A tryptophan, set in a strand and touched by a binder phenylalanine, marks the site on the target, a PknH-like extracellular domain-containing protein from Mycobacterium. The starting design is a 68-residue minibinder. All structures and binding effects here are computed and still await experimental testing.

Target: MLAPVDLVNTLLSTTGIVVDRTTAEMSEPAPGNTLSDDGCLGALIGFQGPTYKNSGYTAMLAELMEKPQSKPGYVVVQGAVIFASADQARAFVTAQAEQWRTCAGRTVTQVNKGATSTWTFREISGNPPDIALQHTLANSPVVCQHVIHAVSNVVIDVNACAPGIINQARQIANQMATRIPA

Starting binder: MNFEGMSPLEKEREILIEEVRENPKISPRLRKRLIKILEEAPEEEESEEELHTLLAMIRFRLFFFDEF

The tryptophan is target W119, and the phenylalanine is binder F60. Changes are always in the binder, and the residues they contact are the target's. The reference is the best design so far, initially the starting one.

## Trial 1

The changes are H52Y, L54N and D66K. H52 hydrogen-bonds to the target's A138 backbone, L54 rests on P72, and D66 grazes E28. In simulations, the variant is predicted to bind less favorably than the reference. Y52 bonds to the T118 backbone instead, N54 meets K71, and K66 forms a salt bridge with E25. These contacts may not repay the ones lost, though no single change can be blamed.

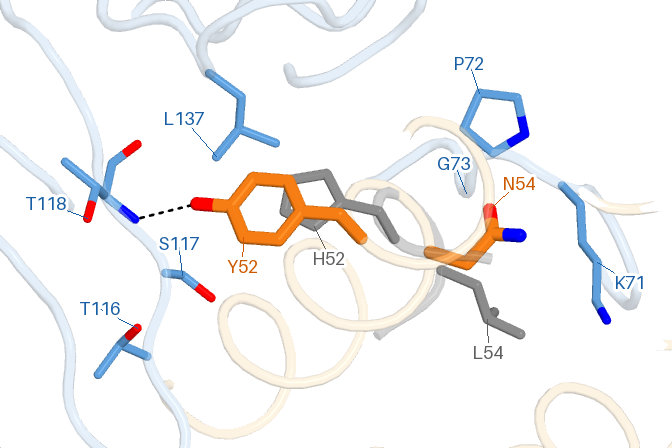
H52Y and L54N near target K71, P72, T118 and L137, with old side chains gray, new ones orange and target residues blue. These views use one predicted model apiece and draw its polar contacts as dashes; a bond that most other predictions lack is treated as absent in the text.

## Trial 2

R61M and F63N alter the third helix, and D66F the tail after it. R61 forms salt bridges with target D20 and E66, F63 lies against N33, I45 and Q110, and D66 brushes E28. The model suggests that the set enhances recognition of the target. M61 packs against L64, E66 and V75, N63 hydrogen-bonds to Q110, and F66 touches A30 and pairs backbones with E28. Methionine may suit its partly apolar surroundings and asparagine its polar neighbor, but the credit is shared. All three changes carry forward.

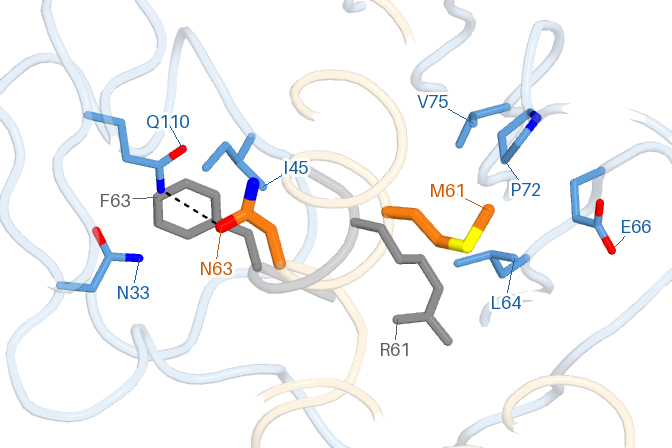
F63N and R61M with target I45, L64, E66, V75 and Q110.

## Trial 3

E67N replaces a tail glutamate lying near the like charge of target E25. The computed consequence for complex formation is essentially nil. N67 hydrogen-bonds to S27, N33 and the E28 backbone, perhaps only trading bonds to water for bonds to protein. The reference keeps E67.

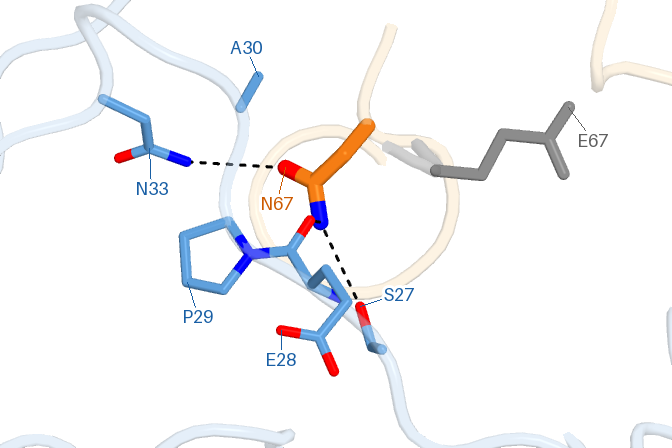
E67N with target S27, E28 and N33, the old binder laid onto the new pose.

## Trial 4

This trial combines K25N, L54M and F65M. The K25 backbone bonds to target R21, L54 skims P72, and F65 packs against R21 and L64. With these changes, predicted binding appears diminished. M54 settles on P72, but N25 has no steady partner and M65 only grazes S27 and L64. Losing the ring's broad packing face may contribute.

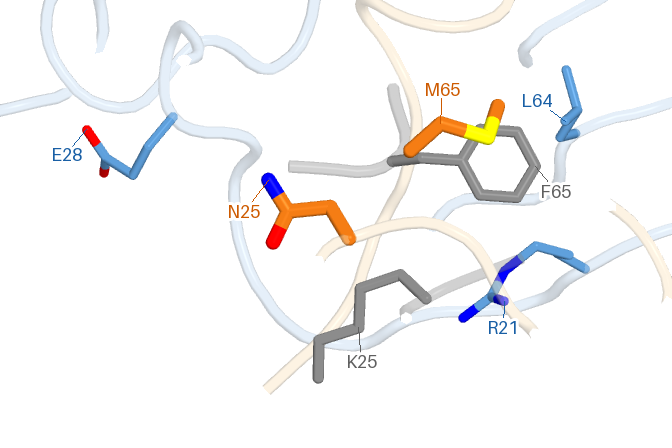
F65M and K25N with target R21, E28 and L64.

## Trial 5

The changes are M57L, M61W and F65W. M57 spans target P72 through V75, V142 and C161, M61 touches L64, E66 and V75, and F65 meets R21 and L64. The variant is predicted to bind far worse. L57 retains only V142, while both tryptophans reach I45. Two bulky rings may crowd the site as leucine withdraws from it.

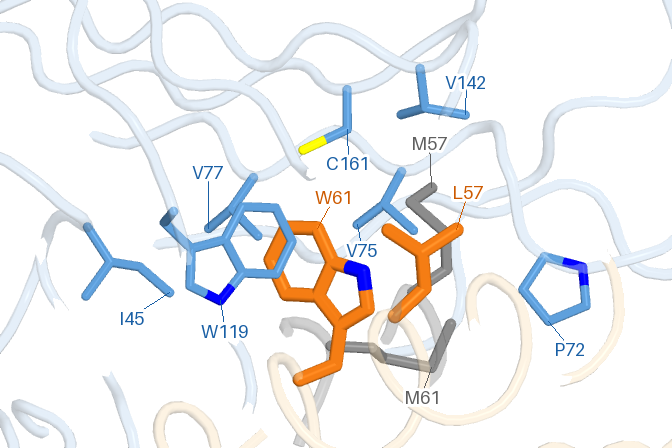
M57L and M61W with target I45, V75, V142 and C161.

## Trial 6

F64D changes a tail residue that packs against target I45, G46, F47, L64, V77 and N159. In simulations, this variant is predicted to bind much less favorably than the reference. D64 keeps only V77 and a backbone bond to S27. A short, charged side chain probably leaves this largely apolar pocket unfilled and is costly to strip of water.

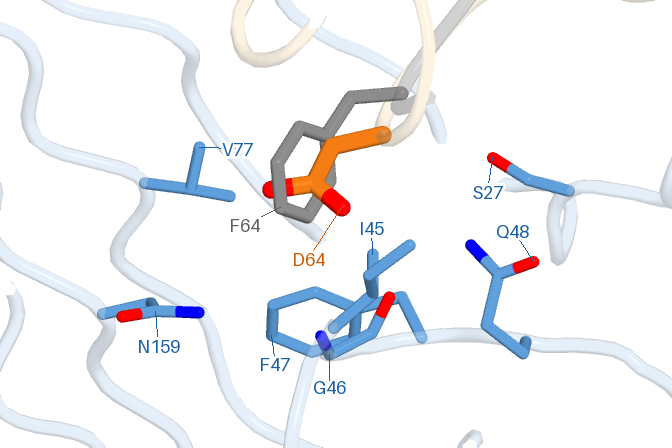
F64D with target S27, I45, F47 and V77.

## Trial 7

F64Y adds a hydroxyl to the same ring, which lies among target I45, F47, V77 and N159. The model suggests that it improves recognition. Y64 still packs against I45, G46, F47 and V77, and now hydrogen-bonds to N159 and the G46 backbone. The hydroxyl likely satisfies polar groups in the pocket while the ring preserves the packing. This variant becomes the reference.

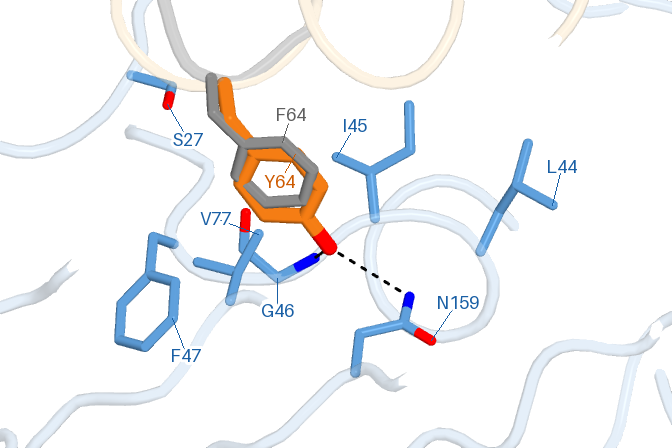
F64Y with target I45, G46, F47, V77 and N159.

## Trial 8

I37V, M57L and Y64S come together. I37, in the second helix, touches target Q69 and S70, M57 lies on V75, V142 and C161, and Y64 fills its pocket. The computed consequence for complex formation is a loss. V37 scarcely reaches Q69, L57 trades C161 for G73, and S64 makes just a backbone bond to S27. Serine's hydroxyl probably cannot reach where tyrosine's does.

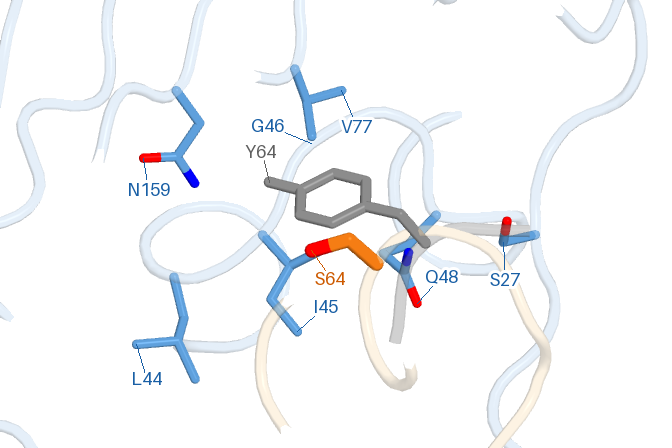
Y64S with target S27, I45, G46 and N159.

## Trial 9

The changes are I37L, H52F and R59I. I37 rests on target Q69 and S70, H52 bonds to the A138 backbone, and R59 touches A115 and bonds to S117. With these changes present, modelled binding is greatly diminished. L37 moves to P72, F52 barely reaches N139, and I59 packs against Q110, A115 and T116. Neither F52 nor I59 has a side chain able to hydrogen-bond, which may explain part of the drop.

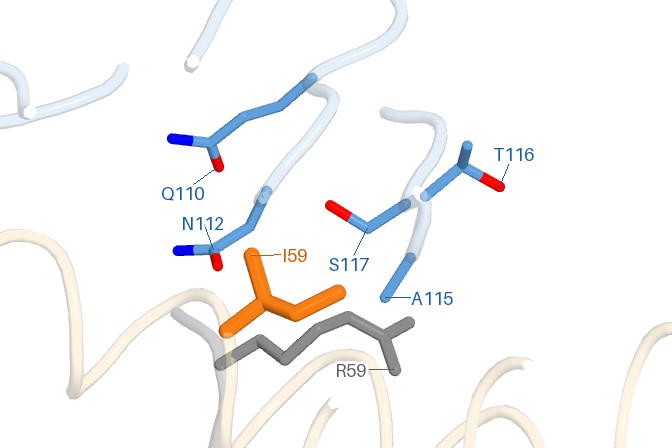
R59I with target Q110, A115, T116 and S117.

## Trial 10

Y64W replaces the ring that bonds to target G46 and N159. The binder is expected to hold the target less well. W64 loses both bonds and lies elsewhere, against residues including P29, L41, L44, I45 and Q110. The larger ring seems to fit the tyrosine's pocket poorly, and its many new contacts do not compensate.

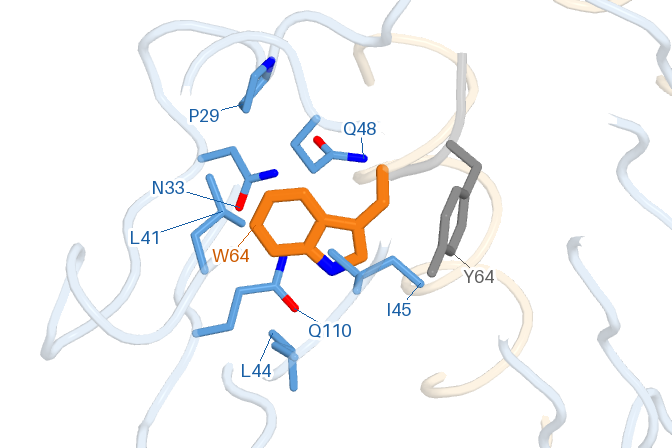
Y64W with target P29, L41, L44, I45 and Q110.

## Trial 11

This trial makes H52L, M57I and Y64V. H52 contacts target A138 and N139, M57 covers V75, V142 and C161, and Y64 bonds to G46 and N159. Modelled binding is far less favorable than for the reference. L52 only brushes L137 and A138, I57 touches P72 and V142, and V64 packs against V77 alone. Apolar character is probably insufficient without the reach and shape of the original side chains.

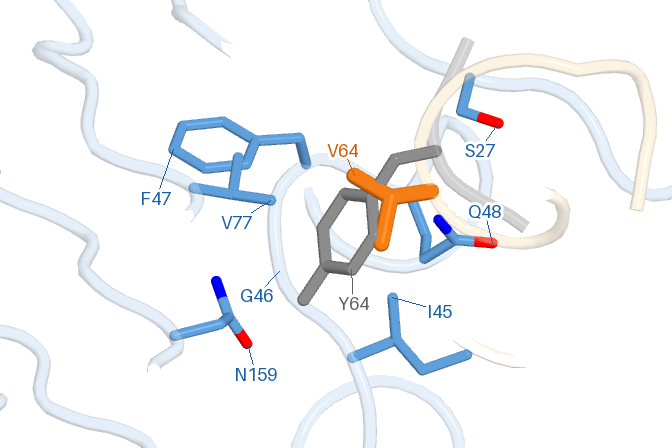
Y64V with target I45, F47, V77 and N159.

## Trial 12

M57T shortens the side chain lying on target V75, V142 and C161. The model suggests that it severely hinders recognition. T57 hardly touches G73 and V142, the pose shifts, and binder N63 loses I45 and Q48. Methionine's long, flexible chain likely seats the third helix on this apolar patch.

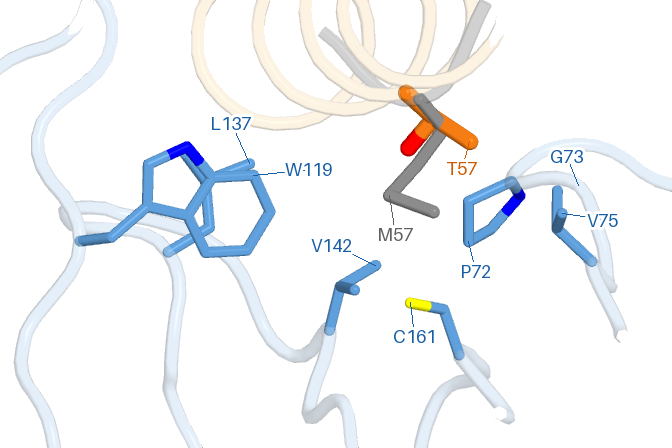
M57T with target G73, V75, V142 and C161.

## Trial 13

I37T alters the residue against target Q69 and S70. The predicted effect on complex formation is negligible. T37 still touches Q69, suggesting that this polar loop has little need of an apolar partner. The reference keeps I37.

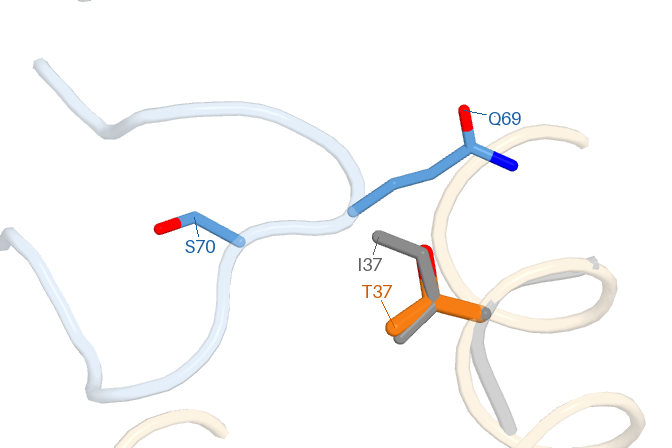
I37T with target Q69 and S70.

## Trial 14

E67L replaces a glutamate that now only grazes target E28 and A30. With leucine present, computed binding falls sharply. L67 finds no steady partner, while binder R59 loses its bond to S117 and binder F68 leaves N112. These modest differences do not explain so large a drop.

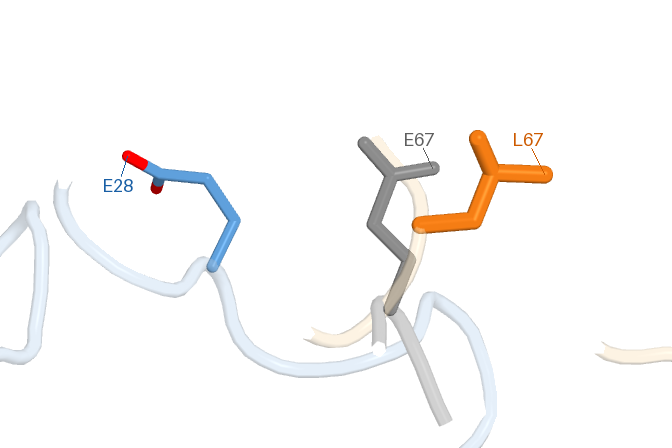
E67L with target E28.

## Trial 15

The changes are E12Q, H52F and Y64F. E12, in the first helix, touches target A115, H52 bonds to the A138 backbone, and Y64 bonds to G46 and N159. The variant is predicted to bind worse. Q12 keeps A115, F52 packs against L137, N139 and S140, and F64 moves toward L41 and L44. Both phenylalanines give up side-chain hydrogen bonds, a plausible cost that agrees with trial 7.

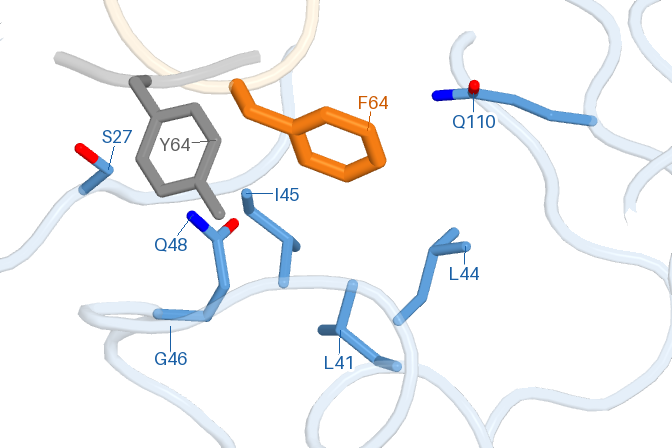
Y64F with target L41, L44, I45 and G46.

## Trial 16

F65Y adds a hydroxyl to a ring now packed against target R21, T23, S27, F47, A62 and V77. In simulations, the variant is predicted to bind less favorably than the reference. Y65 shifts to I45, L64 and V77 and loses its backbone bond to S27. Unlike at position 64, the hydroxyl finds no target partner and may displace the ring.

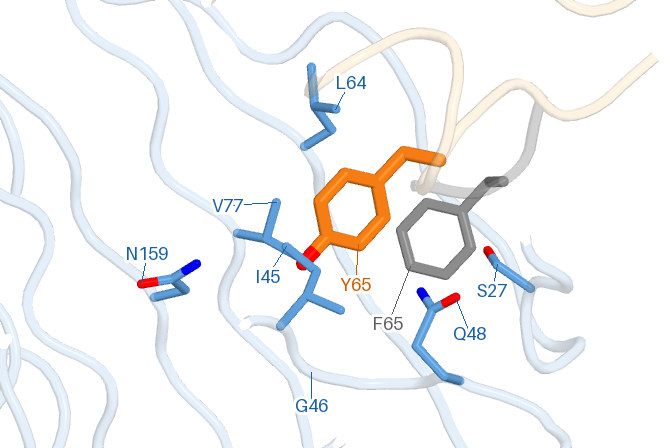
F65Y with target S27, I45, L64 and V77.

## What the predictions favor

The best design comes from trial 7. It carries R61M, F63N, F64Y and D66F, and is predicted to bind far better than the starting design.

Final binder: MNFEGMSPLEKEREILIEEVRENPKISPRLRKRLIKILEEAPEEEESEEELHTLLAMIRFMLNYFFEF

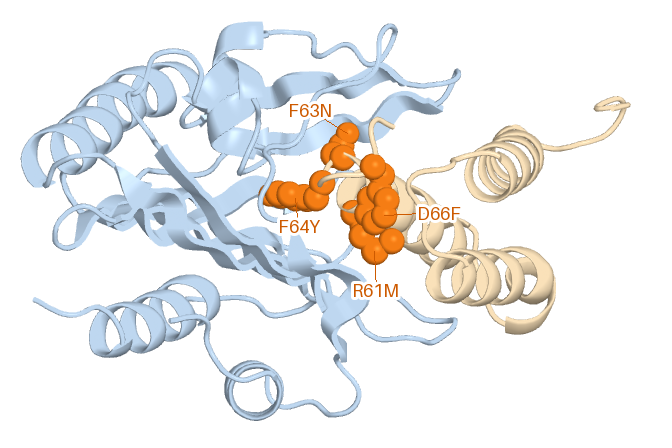
The final complex, with the target pale blue, the binder pale orange and side chains that differ from the start as orange spheres.

The modelled interface rests mainly on the binder's third helix and tail. The predictions favor methionine at 57, reaching target V75, V142 and C161. They favor tyrosine at 64, packing on I45, F47 and V77 while bonding to G46 and N159, and phenylalanine at 65. Binder F60 covers target W119 but is never varied.

Binder M61, N63 and F66 are favored as a group. Polar H52 and R59 seem worth keeping, though they are only ever replaced alongside other changes. Position 37 tolerates threonine, and 67 asparagine.

The predictions argue against threonine at 57, small, charged or oversized side chains at 64, tyrosine at 65 and leucine at 67.